Our target was a metal-dependent transcriptional regulator from Eggerthella, possibly a single domain of it. The site combined a helical face, bearing acidic and hydrophobic side chains, with a neighboring strand and loops. The binder was a nanobody of 124 residues.

Here is the target sequence: MTLSESREDYLENLLILETRSGGFVRQVDMASRMGFSKASISKAMSSLSAEGYVEFRPRGLVRLSNGGTQNR

And here is the starting nanobody: QVQLQESGGGLVQAGGSLRLSCAASGRTSSIYLMGWFRQAPGKEREFVAAIRWSSGKTYDADSVKGRFAISRDNAKNTVYLQMNSLKPEDTAVYYCAALTLERSGGRPLFKRYWGQGTQVTVSS

Backbone model:
Amino acid sequence: MTLSESREDYLENLLILETRSGGFVRQVDMASRMGFSKASISKAMSSLSAEGYVEFRPRGLVRLSNGGTQNR
Amino acid sequence: QVQLQESGGGLVQAGGSLRLSCAASGRTSSIYLMGWFRQAPGKEREFVAAIRWSSGKTYDADSVKGRFAISRDNAKNTVYLQMNSLKPEDTAVYYCAALTLERSGGRPLFKRYWGQGTQVTVSS
Repeated sequence: MTLSESREDYLENLLILETRSGGFVRQVDMASRMGFSKASISKAMSSLSAEGYVEFRPRGLVRLSNGGTQNR
Repeated sequence: QVQLQESGGGLVQAGGSLRLSCAASGRTSSIYLMGWFRQAPGKEREFVAAIRWSSGKTYDADSVKGRFAISRDNAKNTVYLQMNSLKPEDTAVYYCAALTLERSGGRPLFKRYWGQGTQVTVSS
């Protein structure tokens, strides 16, 4: 599946926020940062998760999918 | 694997300018996004600016808007951060970051890469 520009914006903002939060991001913080409704964020995160771009954790936490070893 | 090499940090007087560079090498064809974060002593790492590799669309933090500009040279797989009107509060280690996107077994896989960091010190 391919990424549209609006879907890329979600992924880029997710990366930005996950660096601050130490790995996982609250969907309400995504909504606040992007200026979108919580419902819009939730729908986008669910769609991206179904395609494998986003991982969910309890309490509404999300992050970009992990593609392997991250070297630091 | 992607390697990131920052350069251009140093000591500068308030009001001055610096230009940071970050060259990517290795499997650079999968780069999705490159950018800059910074971390001052005792503070959390903070987003500064990023550029989407496919489109050139840029993103910047409010704290640096109008003063910093991110740009790229696609042929060299390099991003630049032009920092103008520097303030003492801009003092930090600046990290180059890259996000790659590849597919494995049909699933997208993001990988995150960080440079070693370059010190920027702004004196009053």

Every structure and every statement about binding that follows came from computation, not experiment. Residues are numbered sequentially along each chain, without an antibody numbering scheme. Each candidate carried one mutation in the binder and was compared with the best design so far, which I'll call the reference.

We begin with R112->V, in the binder's CDR3. The arginine formed a salt bridge with target E18 and a hydrogen bond to the backbone of target L64. The mutation left predicted affinity about as it was, and was not kept. Valine only grazed target L15 and Q70, so the arginine's polar contacts seemed replaceable in this setting.

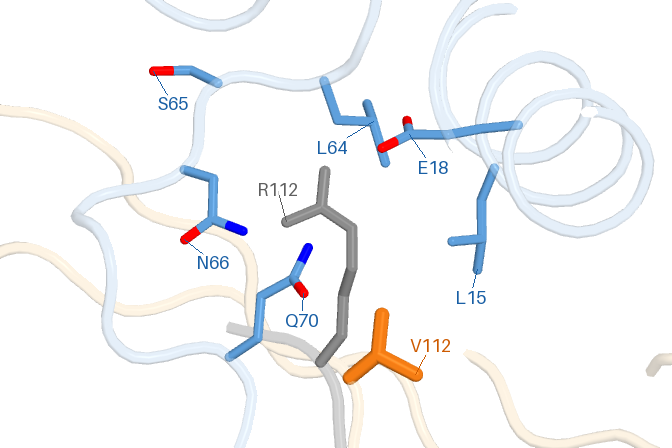
R112->V near target L15, E18, L64 and Q70, with the old side chain in gray, the new one in orange and target residues in blue. Here and below, any dashes link polar atoms that lie close in one sampled model; the discussion ignores those that don't recur across predictions.

Next came P108->R, also in CDR3. The proline rested against target G52 and Y53, and its backbone hydrogen-bonded to target S65. Carrying this mutation, the binder was essentially unchanged in predicted binding, and the reference stood. Arginine kept the S65 bond and added hydrogen bonds to target Y53 and the E51 backbone. However, binder R103 lost its own bond to Y53, so gains and losses may have cancelled.

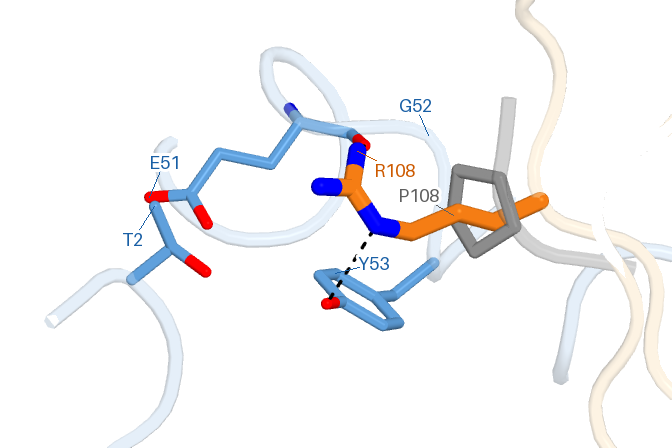
P108->R beside target E51, G52 and Y53.

F110->M replaced a CDR3 ring that lay against target Y53 and L64, at a position whose backbone paired with that of target G67. Computed binding stayed put, and so did the reference. Methionine reproduced those contacts, presumably because a long, flexible hydrophobic chain could cover much the same surface.

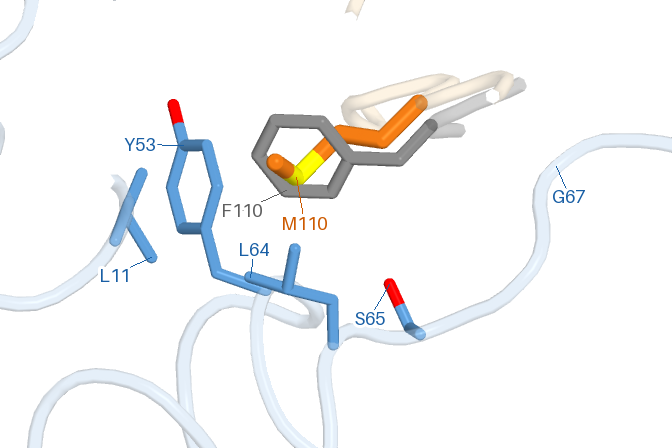
F110->M among target L11, Y53, L64 and G67.

R112->S returned to the arginine that engaged target E18 and the L64 backbone. This candidate was predicted to be affinity-lowering and was set aside. It could not be placed reliably on the target, leaving no contacts to interpret. Since valine had been tolerated, losing the salt bridge was unlikely to be the whole story; perhaps the position needed some nonpolar bulk.

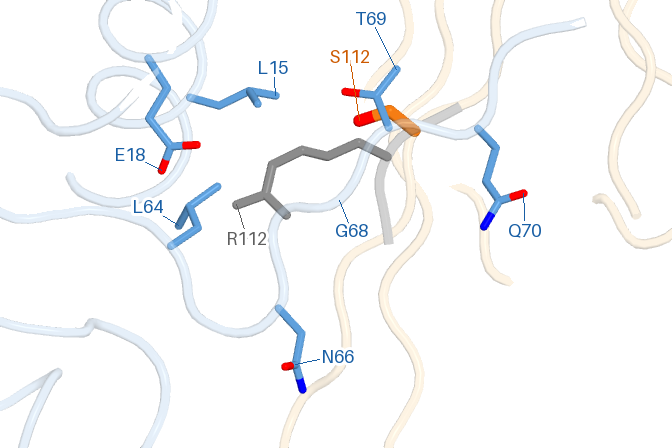
R112->S with target L15, E18, L64 and Q70.

One position earlier, K111->S changed a lysine that leaned on target G67. In the prediction, this mutation favored binding, and the candidate became the reference. Serine hydrogen-bonded to the G67 backbone, and a short hydroxyl side chain plausibly suited that exposed main chain better than a long charged one. Elsewhere, binder K57 gained a salt bridge with target E5, while binder R52 lost one with target E12.

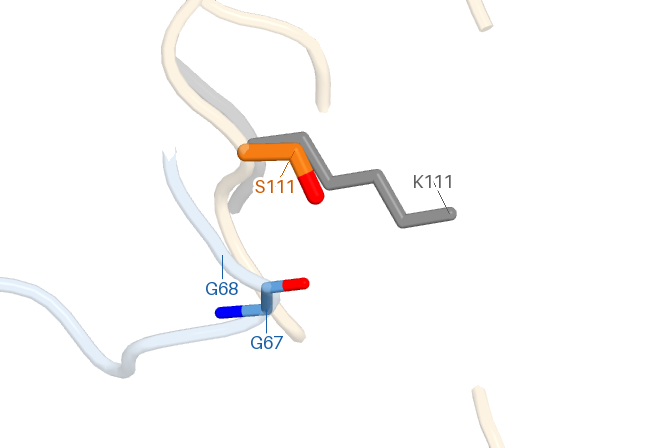
K111->S next to target G67 and G68.

In CDR2, K57->N replaced the lysine that now formed salt bridges with target E5 and D9. Modelled affinity remained much as it was, and lysine stayed. Asparagine made no lasting contact with the target, which suggested that those bridges contributed little, as is common for charge pairs exposed to water.

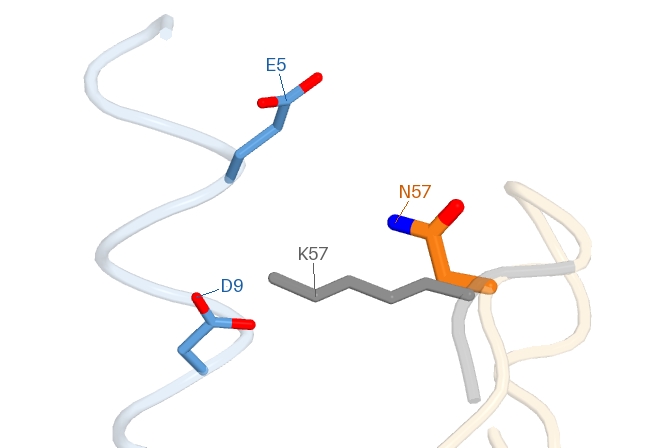
K57->N with target E5 and D9.

Also in CDR2, A50->K altered an alanine that scarcely reached target E12. With lysine there, the binder was improved in predicted binding, and this became the new reference. The lysine lay along target E12 and I16 and formed a salt bridge with E12, apparently matching its hydrocarbon stem to the isoleucine and its charge to the glutamate. Binder R52 also regained its bridge to E12, although binder K57 and Y59 let go of target D9.

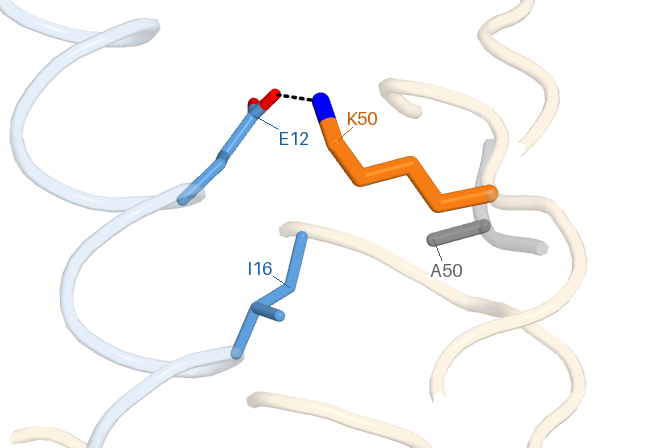
A50->K beside target E12 and I16.

Then came F110->L. In the current reference, the phenylalanine touched target L11, Y53 and L64, with backbone hydrogen bonds to target S65 and G67. Predicted binding went down sharply, and the mutation was dropped. Leucine held on to Y53, L64 and G67 but lost L11 and S65. Binder P108 lost its S65 bond too, and binder R107 its salt bridge with target E55. A shorter side chain may therefore have unsettled the surrounding loop.

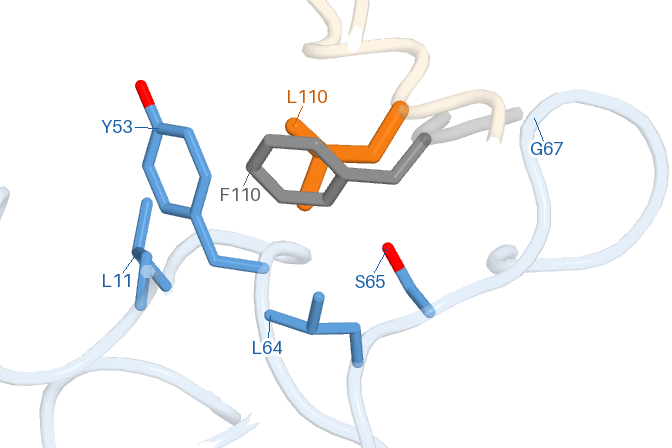
F110->L among target L11, Y53, L64, S65 and G67.

F110->V put valine in place of that same ring, between target L11, Y53 and L64. The candidate was computed to be strongly affinity-lowering, so phenylalanine remained. The same links to target L11, S65 and E55 disappeared, along with a backbone bond between binder R112 and target Q70, despite some new packing elsewhere. Hydrophobic character without sufficient reach seemed inadequate here.

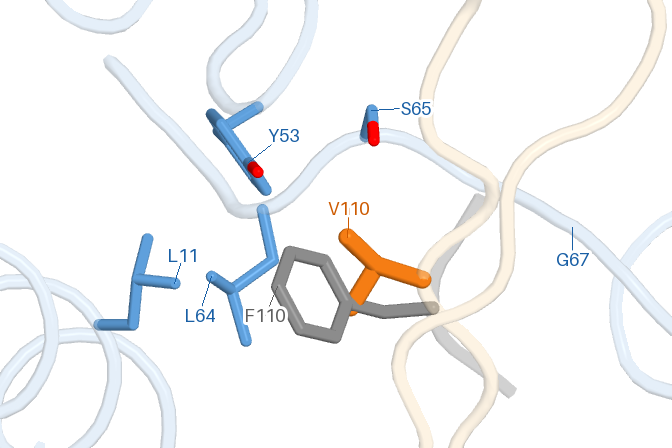
F110->V among target L11, Y53, L64, S65 and G67.

R103->N changed a CDR3 arginine that hydrogen-bonded to target Y53. It had a neutral influence on modelled binding and was not adopted. Asparagine found no stable partner on the target, while binder Y32 picked up a hydrogen bond to target E12. The bond to Y53 was probably a minor contributor.

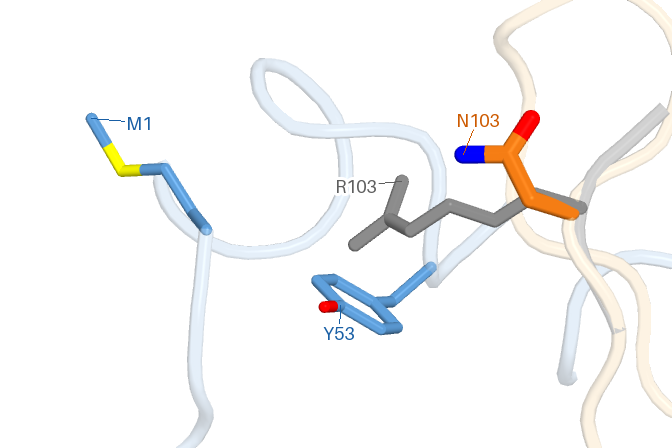
R103->N near target M1 and Y53.

At the end of CDR3, Y113->Q exchanged a tyrosine that sat against target Q70. This weakened predicted affinity, and the reference was retained. Glutamine made no persistent contact, and new packing between binder R112 and target L15 did not make up the difference. The broad, rigid ring likely offered Q70 a surface that a flexible amide could not.

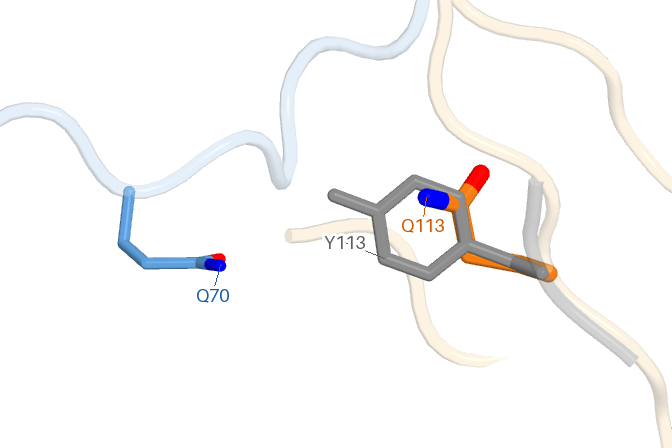
Y113->Q beside target Q70.

P108->R then came up again, now in a binder containing S111 and K50. The proline still touched target G52 and Y53 and bonded through its backbone to target S65. This time the binder was impaired in predicted binding, and proline stayed. Arginine hydrogen-bonded to target E51, G52 and Y53, and binder R103 again lost its bond to Y53. Unlike before, the S65 bond also went, which may explain the different outcome.

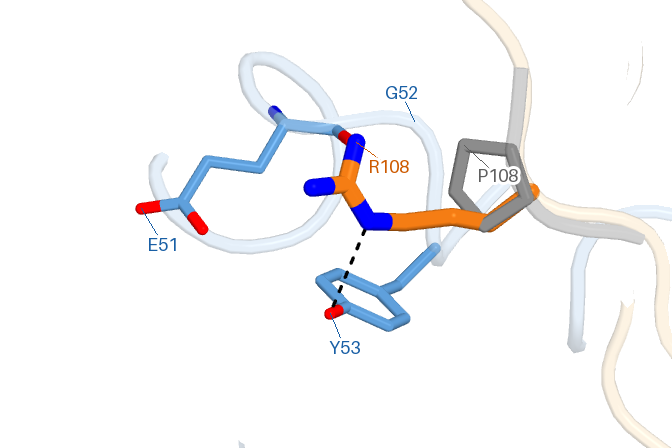
P108->R with target E51, G52 and Y53.

Over in CDR1, Y32->H replaced a tyrosine lying against target E8 and E12. Computed binding held roughly level, and the reference did not change. Histidine touched only E8, suggesting that the tyrosine's contact with E12 mattered little.

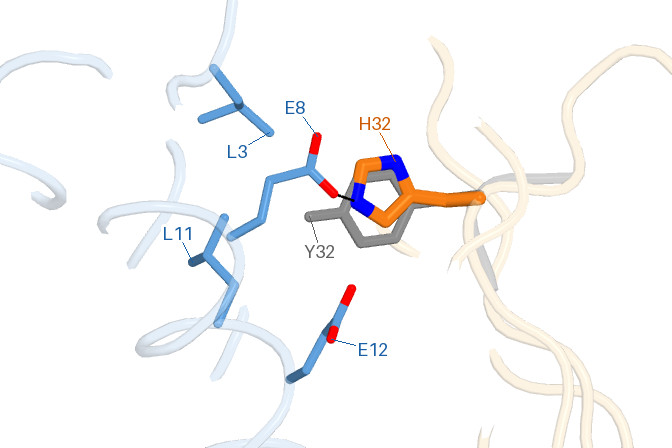
Y32->H near target L3, E8, L11 and E12.

L99->M concerned a CDR3 leucine nestled against target L15 and L64. The prediction classed it as affinity-lowering, and it was not carried forward. Methionine touched the same two residues, and the binder even gained contacts elsewhere, so the contacts did not explain the result. Leucine's branched shape may simply have fitted better.

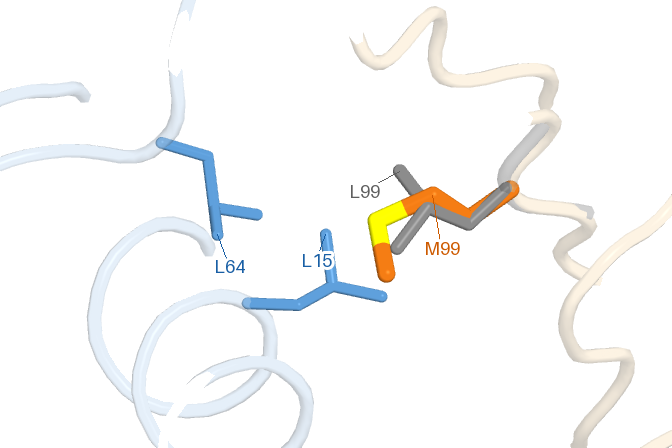
L99->M beside target L15 and L64.

Y32->R revisited the tyrosine next to target E8 and E12. This mutation was predicted to favor binding, and the candidate took over as the reference. Arginine formed a salt bridge with E8, while binder R52 gave up its own bridge to E8 and settled against E12. Binder R112 also gained contact with target L15. Because the largely uncharged histidine had made little difference, a full positive charge near the acidic helix was the likely advantage.

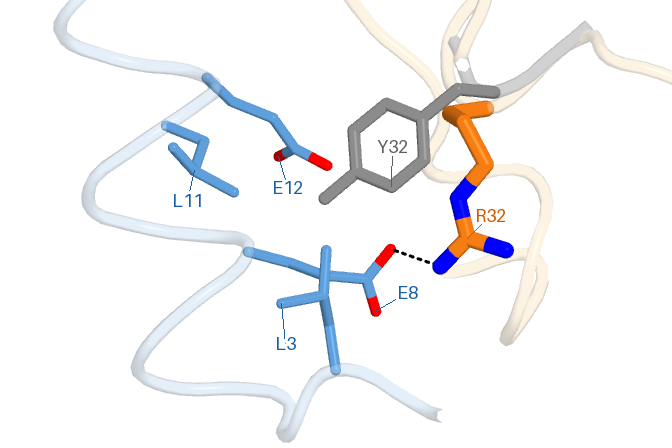
Y32->R near target L3, E8, L11 and E12.

Back in CDR2, R52->Y replaced an arginine that pressed against target E8 and E12 and formed salt bridges with target D9 and E12. It greatly weakened predicted affinity and was discarded. No dependable binding arrangement emerged, so I can only infer that a neutral ring was a poor substitute for a positive charge among these carboxylates.

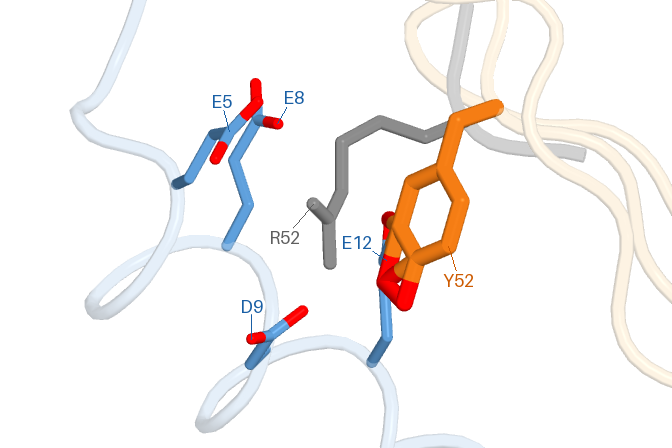
R52->Y with target E5, E8, D9 and E12.

R103->K swapped one basic residue for another at the position that hydrogen-bonded to target Y53. Relative to the reference, the binder was about unchanged in expected binding, and arginine was retained. Like asparagine earlier, lysine had no consistent contact with the target, supporting the idea that this bond was dispensable.

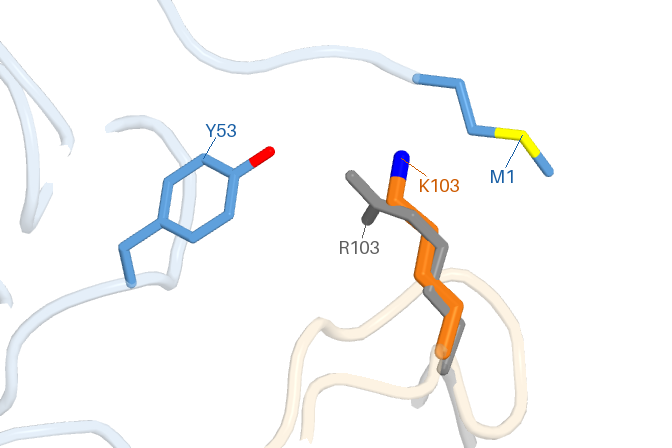
R103->K near target M1 and Y53.

Nearby in CDR3, L101->Q changed a leucine that lay against target Y53. Modelled binding went down, and leucine stayed. Glutamine only brushed Y53, and contacts elsewhere shifted in both directions. A polar amide was probably a poorer partner for the aromatic ring than a hydrocarbon side chain.

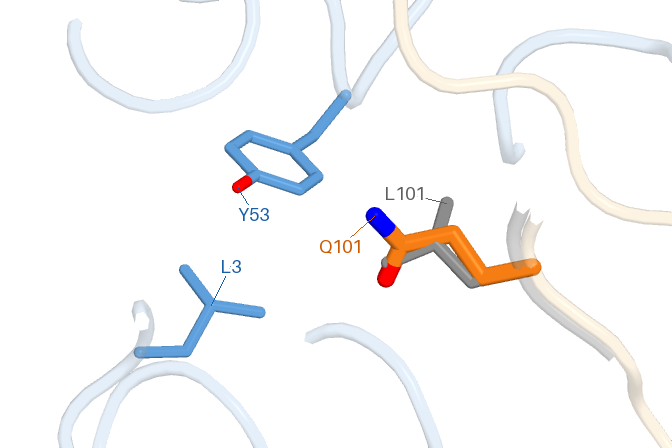
L101->Q beside target L3 and Y53.

F110->M was then tried in the binder containing R32, K50 and S111, where the ring touched target L11, Y53 and L64 and the backbone bonded to target S65 and G67. Here it was predicted to be affinity-lowering and was not kept. Methionine preserved the packing and the G67 bond, but both it and binder P108 lost their backbone bonds to S65. Tolerated in the starting design, methionine seemed less able to support the loop as it now sat.

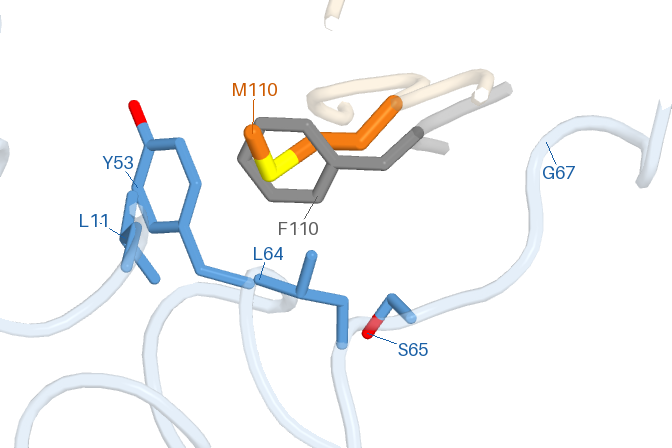
F110->M among target L11, Y53, L64, S65 and G67.

The best design overall thus carried K111->S, A50->K and Y32->R. Its predicted binding was far better than that of the starting nanobody, and its interface was modelled with confidence.

Here is its sequence: QVQLQESGGGLVQAGGSLRLSCAASGRTSSIRLMGWFRQAPGKEREFVAKIRWSSGKTYDADSVKGRFAISRDNAKNTVYLQMNSLKPEDTAVYYCAALTLERSGGRPLFSRYWGQGTQVTVSS

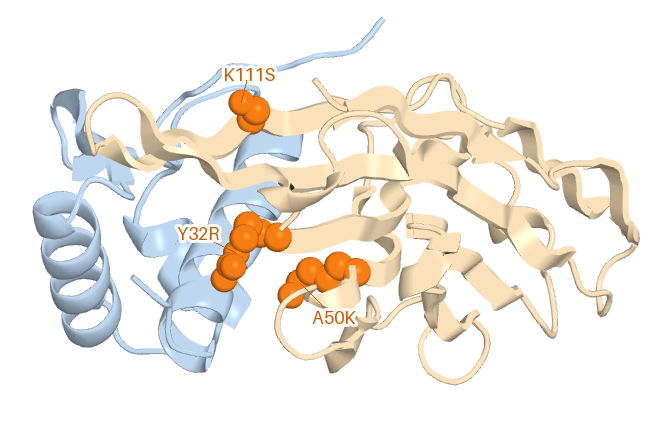
The whole final complex, with the target in pale blue, the binder in pale orange and the side chains that differ from the start as orange spheres.

So what did this target want from a binder? Along its acidic helix, the predictions favored positive charge: binder R32 facing target E8, binder K50 facing E12, and binder R52 facing D9 and E12. At the hydrophobic patch they favored well-fitted nonpolar side chains, with binder L99 on target L15 and L64, binder L101 on target Y53, and especially the ring of binder F110 among target L11, Y53 and L64. Along the target loop from S65 to Q70, they favored a binder with proline at 108, a small hydrogen-bonding serine at 111 and an aromatic ring at 113.

Binder positions 57 and 103 tolerated the substitutions tried, and 112 accepted valine but not serine. The changes to avoid, by these predictions, were trading the charge at 52 for a neutral ring, shrinking 110, putting glutamine at 101 or 113, replacing leucine 99 with methionine, and disturbing the backbone hydrogen bonds to target S65, even in exchange for new contacts.